The target is a colicin from Pseudomonadota, possibly a single domain of the protein. The site is a stretch of β-strands carrying charged and aromatic side chains, bordered by loops rich in proline and other hydrophobic residues.

Target sequence: MIFVTGLPDWLVACFRIALLGEIYQNIRAIAVGYSEGSELLIRYYLDREPTDFDRESAEIVITNLEAAITEVRLSKVDVECIYTSDLQRDLPPLSGFIYARREIS

The binder is a 119-residue nanobody, which starts as: EVQLVESGGGLVQPGGSLRLSCAASGFSFNIWAMSWVRQAPGKGLEWVSYISADGSTTNYADSVKGRFTISRDNSKNTLYLQMNSLRAEDTASYYCARLSYNYDTFDVWGQGTLVTVSS

Predicted starting complex, target first:
């Protein structure tokens, strides 16, 4: 799967809707990979080891996203949740970040 | 320094099995997607398999589906390739490779490990 560089505007708009009320304190950043084959990878970078809560929360966002998309049928949607203490600037953005927590060091 | 070091290659009869390992160091292995890529003698590079950073998603080339299994253990910074039902055409040097930030290329490579399947 090869991701495009940058996120299409329609997809960013859909994520804005899908993420309303779904951001919580442990999410450091959310990166999205999008391919020309309409494949989607949603990556949560967390400040703790993933729990069932984190995985369930990501599934809610997928549900919201699929309800918001009207123009394109996604062929594949995957999510992954990753604990990391790496600097935010060093986190792989895939096609681009859709959320980044303000971090004070 | 950033390193990938493959091991587990060798001589095996057709129908046999081998397990390749790739030890990663010098970078945060768990946030990087990985692939196996092979090169048969005198041939070009052929992508074999992919695994996402947390290991939840895998993909395979049609030529190896059902016979090869990619896996990773992020606590040990190690990538694996289980190869079963080996065939003569699987003879190649096998490389562990890290996908770039945007998944458009491989930006770190191991030295390779040779797998020979004798007929």
């Amino acid at each position: 799967m090869i991701f495009v560089t940058g996120l299409p505007d329609w997809l960013v708009a859909c994520f804005r809707i899908a993420l309303l009320g779904e951001i919580y304190q442990n999410i450091r950043a959310i990166a999205v990979g999008y391919s020309e084959g309409s494949e989607l990878l949603i990556r949560y970078y967390l400040d703790r080891e993933p729990t069932d809560f984190d995985r369930e929360s990501a599934e809610i966002v997928i549900t919201n996203l699929e309800a918001a998309i009207t123009e394109v049928r996604l062929s594949k949607v995957d999510v992954e949740c990753i604990y990391t203490s790496d600097l935010q600037r060093d986190l792989p953005p895939l096609s681009g970040f859709i959320y980044a927590r303000r971090e004070i060091s | 320094e950033v390193q990938l070091v493959e091991s587990g290659g060798g001589l095996v009869q057709p129908g046999g099995s081998l397990r390749l390992s790739c030890a990663a160091s010098g970078f945060s292995f768990n946030i990087w997607a990985m692939s196996w890529v092979r090169q048969a003698p005198g041939k070009g590079l052929e992508w074999v398999s992919y695994i996402s950073a947390d290991g939840s998603t895998t993909n395979y080339a049609d030529s190896v589906k059902g016979r090869f299994t990619i896996s990773r253990d992020n606590s040990k910074n190690t990538l694996y390739l289980q190869m079963n039902s080996l065939r003569a055409e699987d003879t190649a040097s096998y490389y562990c490779a890290r996908l770039s930030y945007n998944y458009d290329t491989f930006d770190v490579w191991g030295q390779g490990t040779l797998v020979t399947v004798s007929s």

All structures and effects on binding here are computed rather than measured, reflecting how a structure prediction model judges the interface. Numbering runs sequentially along each chain and follows no antibody scheme.

At the start, the binder's CDR1 loop meets target Arg43, Tyr45, Tyr83, Asp86 and Pro92. CDR2 faces the acidic Asp78 and Glu80, while CDR3 covers Phe3, Pro92, Pro93 and Leu94 and reaches Arg43. Each mutant is made from and compared with the reference, the best design so far.

What do Y101H and N102G do together in CDR3, where Tyr101 rests on target Pro92 and Pro93, and Asn102 grazes target Phe3, Thr5 and Leu94?

Prediction: Binding is predicted to be weaker, and the mutant cannot be placed reliably. Poorer cover for the prolines or a floppier loop could be responsible, but the two substitutions cannot be separated.

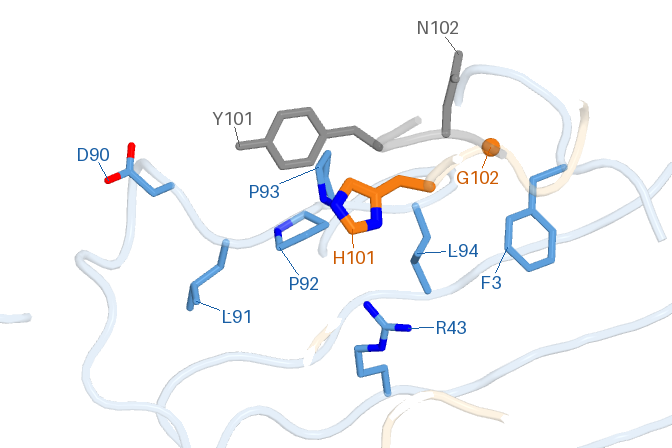
Y101H and N102G, with old side chains gray, new ones orange and target residues, including Phe3, Pro92 and Pro93, blue. These views use one predicted model apiece and draw its polar contacts as dashes; the description keeps to bonds found in a majority of the models.

What follows from S28Y with D54Y? Binder Ser28 hydrogen-bonds to target Asp86, while binder Asp54 makes a backbone hydrogen bond to target Glu80, with their like charges close together.

Prediction: Predicted affinity decreases sharply, and no dependable pose emerges. One or both tyrosines may be too bulky.

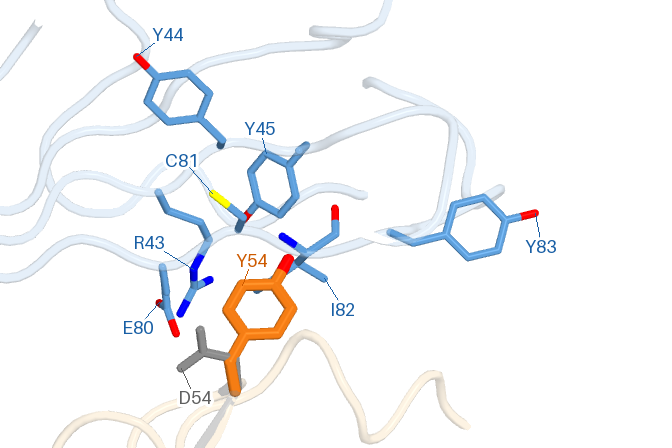
D54Y laid onto the reference pose, near target Arg43, Glu80 and Ile82.

How does T57Y fare in CDR2, where Thr57 touches and hydrogen-bonds to target Asp78?

Prediction: Predicted binding is about the same, so the reference stays. Tyr57 lies against target Met1, Lys76 and Asp78 and hydrogen-bonds to Lys76. These contacts may simply offset the lost bond.

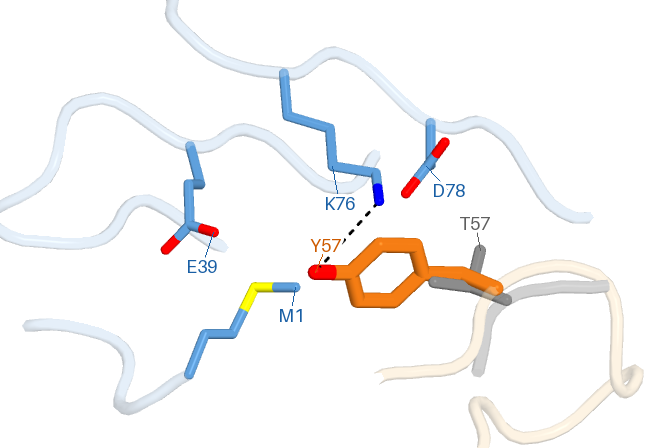
T57Y beside target Met1, Lys76 and Asp78.

What happens when Y101L replaces the binder ring that sits on target Pro92 and Pro93?

Prediction: The mutant is far inferior by the score, and its placement is uncertain. Aromatic faces stack well on proline rings, so hydrophobicity alone is probably not enough here.

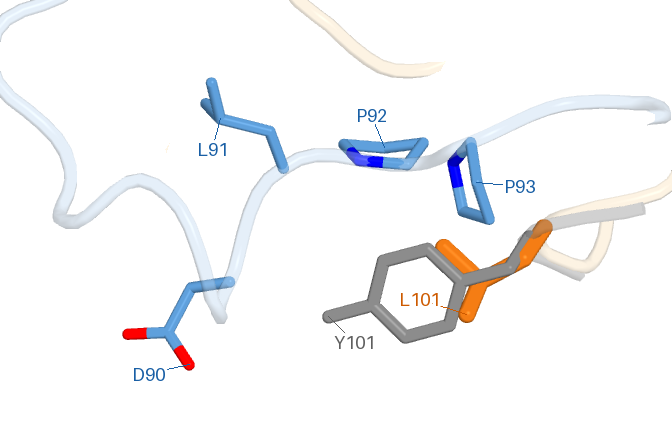
Y101L beside target Pro92 and Pro93.

What does S28L do in CDR1, where the serine hydrogen-bonds to target Asp86?

Prediction: Predicted binding is much weaker, with no trustworthy pose to inspect. A larger, nonpolar side chain may fit poorly beside the carboxylate.

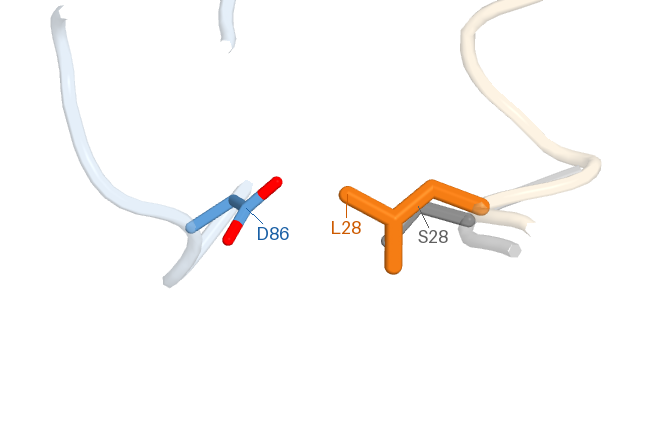
S28L next to target Asp86.

How does Y103D compare, given that binder Tyr103 contacts target Phe3 and Leu94 and hydrogen-bonds to Arg43?

Prediction: Predicted affinity is essentially unchanged, and the substitution is not kept. Asp103 retains the Phe3 contact, while binder Asn102 settles against Leu94. That adjustment, or a negative charge in the vicinity of Arg43, may compensate for the missing ring.

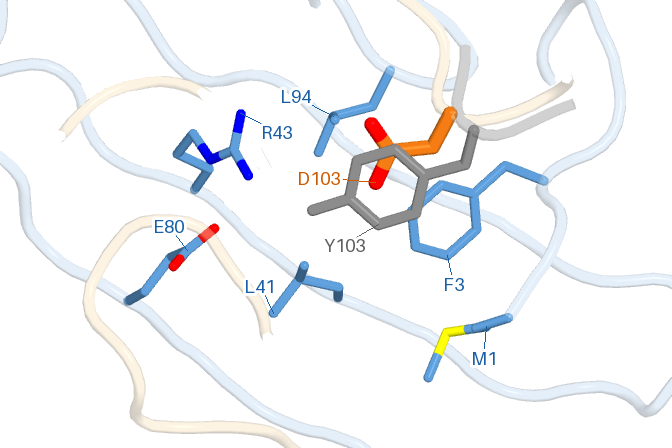
Y103D among target Phe3, Arg43 and Leu94.

What comes of A53Y in CDR2, where the alanine backbone hydrogen-bonds to target Glu80?

Prediction: There is a large decrease in predicted affinity, and the binding pose is unresolved. With the backbone so close to the target strand, there is probably little room for a ring.

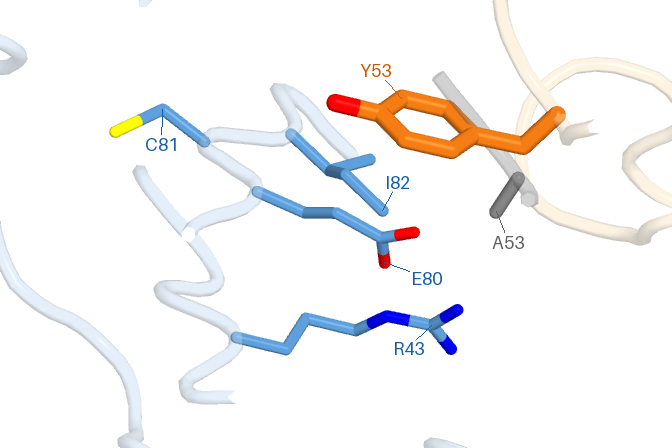
A53Y near target Arg43, Glu80 and Ile82.

What is the effect of N102H, at a CDR3 position that only brushes target Phe3, Thr5 and Leu94?

Prediction: Predicted binding is much stronger, and this mutant becomes the reference. His102 forms a backbone-to-backbone hydrogen bond with Phe3, leans on Thr5 and hydrogen-bonds to the Leu94 backbone. This anchoring plausibly outweighs the loss of the bond between binder Tyr103 and target Arg43.

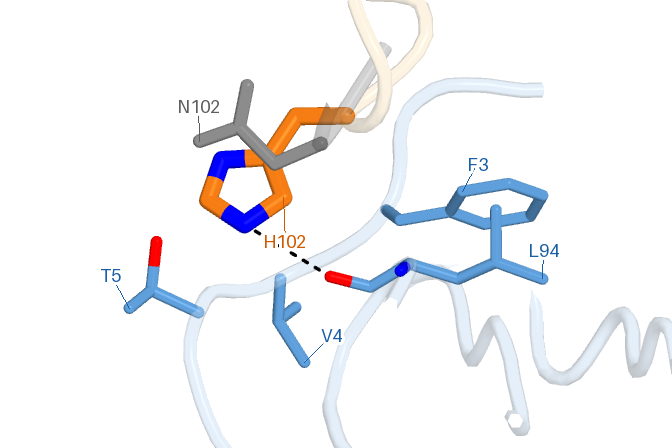
N102H with target Phe3, Thr5 and Leu94.

How does the new reference respond to S28H, which replaces the binder serine bonded to target Asp86?

Prediction: By the score, the mutant is far inferior. His28 still hydrogen-bonds to Asp86 and also presses against it, so the contacts do not explain the decline. As with leucine, size may be the difficulty.

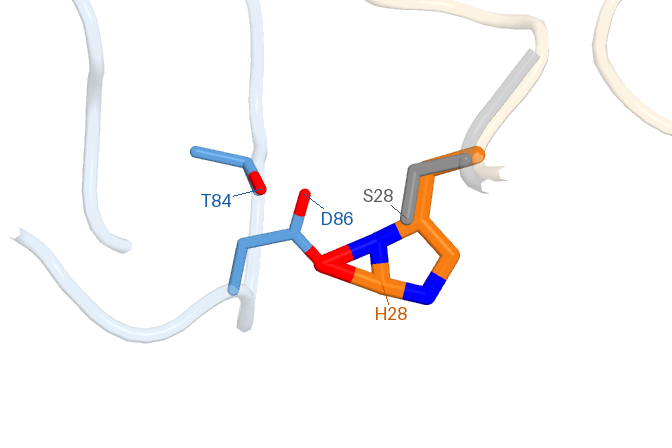
S28H near target Thr84 and Asp86.

What about N30Y in CDR1, where Asn30 hydrogen-bonds to the backbone of target Tyr83?

Prediction: Predicted affinity decreases greatly, and the model cannot settle on a pose. A short amide likely reaches that backbone in a way the long, rigid tyrosine cannot.

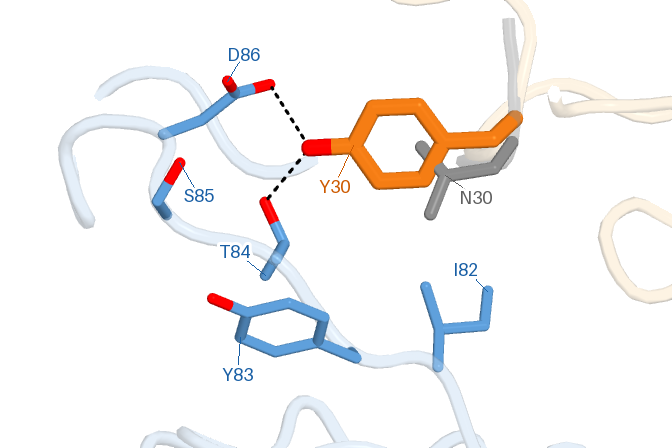
N30Y alongside target Ile82, Tyr83 and Thr84.

What does S56Y change, at a CDR2 position that only skims target Val79 and Glu80?

Prediction: The mutant is about level by the score and is not carried forward. Tyr56 rests on target Arg55, which also forms a salt bridge with binder Asp54, and binder Ser52 meets Glu80. However, Asp54 loses its backbone bond to Glu80, and binder His102 shifts its packing from target Thr5 to Phe3. Gains and losses appear to cancel.

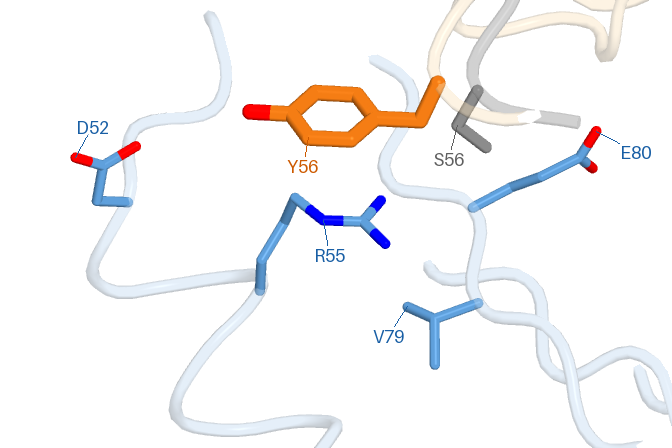
S56Y with target Arg55, Val79 and Glu80.

What results from pairing D54S with T57I? Binder Asp54 lies against target Glu80, bonds to it through its own backbone and also hydrogen-bonds to the target Cys81 backbone. In this reference, binder Thr57 hardly reaches target Lys76 and Asp78.

Prediction: Predicted affinity increases, and both substitutions enter the reference. Ser54 keeps the backbone bond and adds a side-chain hydrogen bond to Glu80, binder Ser52 bonds to Glu80 too, and Ile57 sits against Asp78. Exchanging a repelling charge for a hydroxyl donor is a plausible benefit, though neither substitution is tested alone.

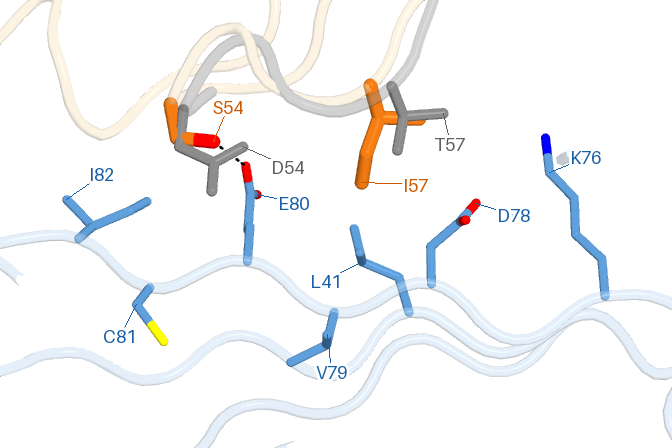
D54S and T57I facing target Asp78, Glu80 and Cys81.

What happens when H102N restores the original CDR3 residue? His102 currently touches target Thr5 and hydrogen-bonds to the backbones of target Phe3 and Leu94.

Prediction: The mutant is superior by the score and becomes the reference. Asn102 keeps only the backbone pairing with Phe3, so the contacts do not account for the gain. Histidine was favored before CDR2 changed, which suggests that the preference here depends on the rest of the interface.

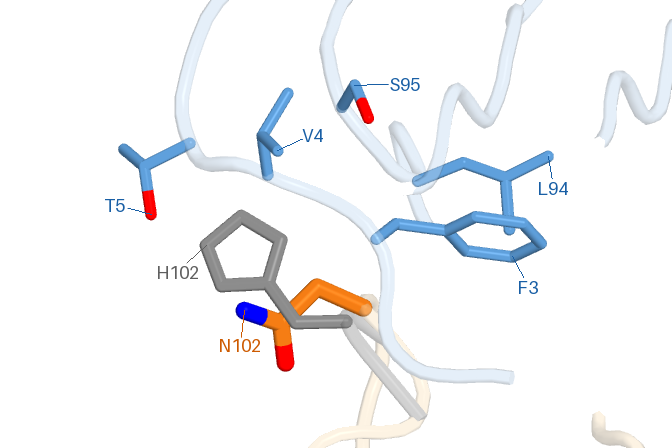
H102N beside target Phe3, Thr5 and Leu94.

How does Y103N fare, now that binder Tyr103 lies against target Met1, Phe3 and Leu41 and again hydrogen-bonds to Arg43?

Prediction: Predicted binding is far weaker. Asn103 retains only Phe3. Binder Ala53 and Asn102 lose their backbone bonds to the target, and binder Tyr101 leaves target Leu94, although binder Tyr50 and Ile57 pick up Met1 and Leu41, respectively. The ring may brace this version of the interface. The earlier tolerance of aspartate could reflect its charge or the different reference.

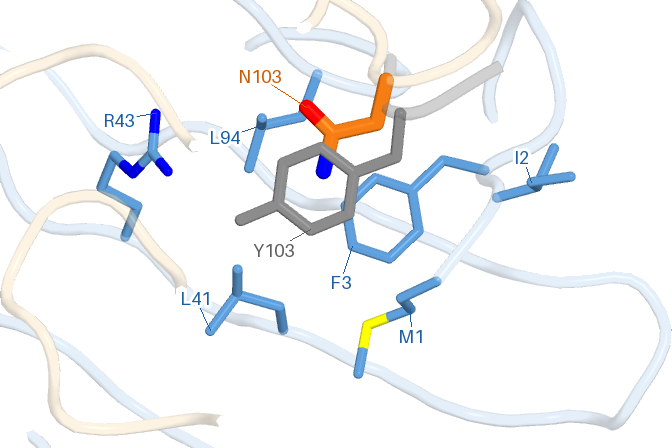
Y103N among target Met1, Phe3, Leu41 and Arg43.

What do S52F and I57T do in CDR2, where Ser52 hydrogen-bonds to target Glu80 and Ile57 contacts target Asp78?

Prediction: Predicted affinity decreases. Phe52 touches target Met1, Leu41, Asp78 and Glu80, and Thr57 hydrogen-bonds to Asp78. Binder Ile31 loses contact with target Asp86, as does binder Tyr103 with Leu41. Covering Glu80 with a ring while removing its hydroxyl partner may be costly, but either substitution could contribute.

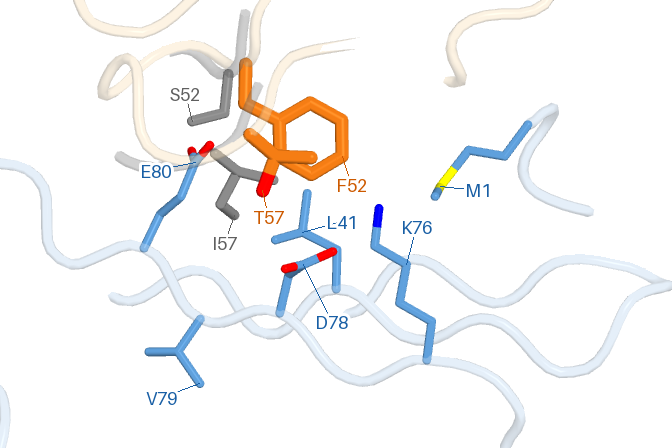
S52F and I57T near target Met1, Leu41, Asp78 and Glu80.

What is the outcome of G55N with N102T? Binder Gly55 makes only glancing contact with target Glu80, and binder Asn102 pairs backbones with target Phe3.

Prediction: This mutant is markedly inferior by the score. Asn55 finds no lasting partner on the target, and Thr102 keeps the backbone pairing. Binder Tyr103 loses target Leu41 and Arg43, and binder Ile31 loses target Asp86. Removing a flexible glycine or adding a branched threonine might reshape a loop, and the result does not distinguish them.

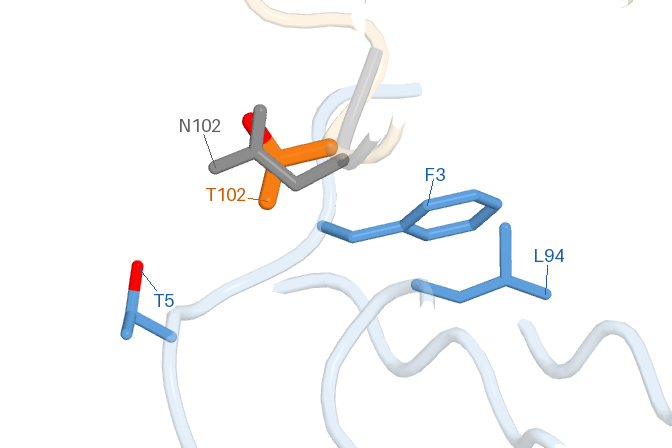
N102T with target Phe3, Thr5 and Leu94.

What happens when S28G removes the binder side chain that hydrogen-bonds to target Asp86?

Prediction: Predicted binding holds about steady, and the reference keeps serine. Gly28 scarcely meets Asp86, while binder Ile31 gains contact with target Thr84. Since glycine is tolerated without the bond and histidine fares badly with it, small size probably matters more than the bond itself.

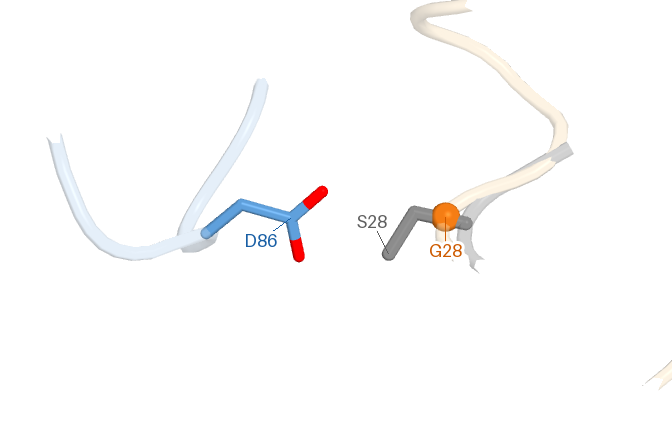
S28G next to target Asp86.

The best design overall is the reference reached with H102N. It differs from the start only by D54S and T57I, yet its predicted binding is much stronger, and its interface is modelled with confidence.

Final sequence: EVQLVESGGGLVQPGGSLRLSCAASGFSFNIWAMSWVRQAPGKGLEWVSYISASGSITNYADSVKGRFTISRDNSKNTLYLQMNSLRAEDTASYYCARLSYNYDTFDVWGQGTLVTVSS

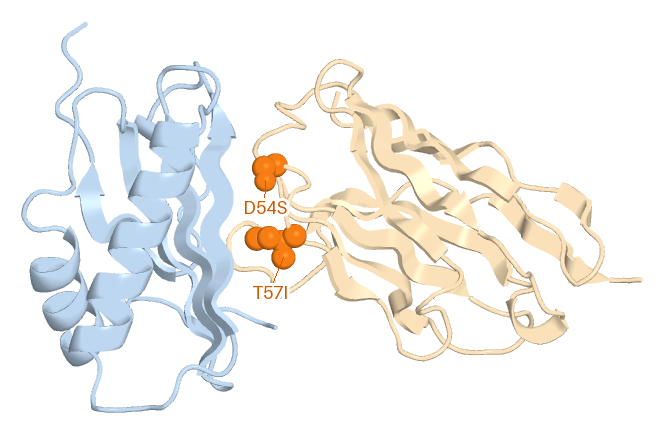
The final complex, with the target pale blue, the binder pale orange and the side chains from D54S and T57I as orange spheres.

Along the target's acidic strand, the predictions favor a compact, uncharged CDR2. Binder Ser52 and Ser54 offer hydroxyls to target Glu80, the backbones of binder Ala53 and Ser54 bond to it as well, and binder Ile57 rests on target Asp78. Tyrosine is tolerated at binder positions 56 and 57 but brings no gain.

In CDR1, they favor a small residue at 28 and a short amide at 30 for the backbone of target Tyr83. Binder Ile31 and Trp32 provide hydrophobic contact around target Pro92, though neither is varied. In CDR3, they favor tyrosine at 101 over the target's prolines and, in the final setting, tyrosine at 103 across target Met1, Phe3, Leu41 and Arg43. Binder position 102 pairs backbones with target Phe3, with asparagine preferred to histidine alongside the final CDR2.

The predictions argue against bulk at binder positions 28, 30 and 53, leucine at 101 and asparagine at 103. Less certainly, because the evidence comes from paired substitutions, they also discourage facing target Glu80 with a negative charge at binder position 54 or a large ring at 52 or 54.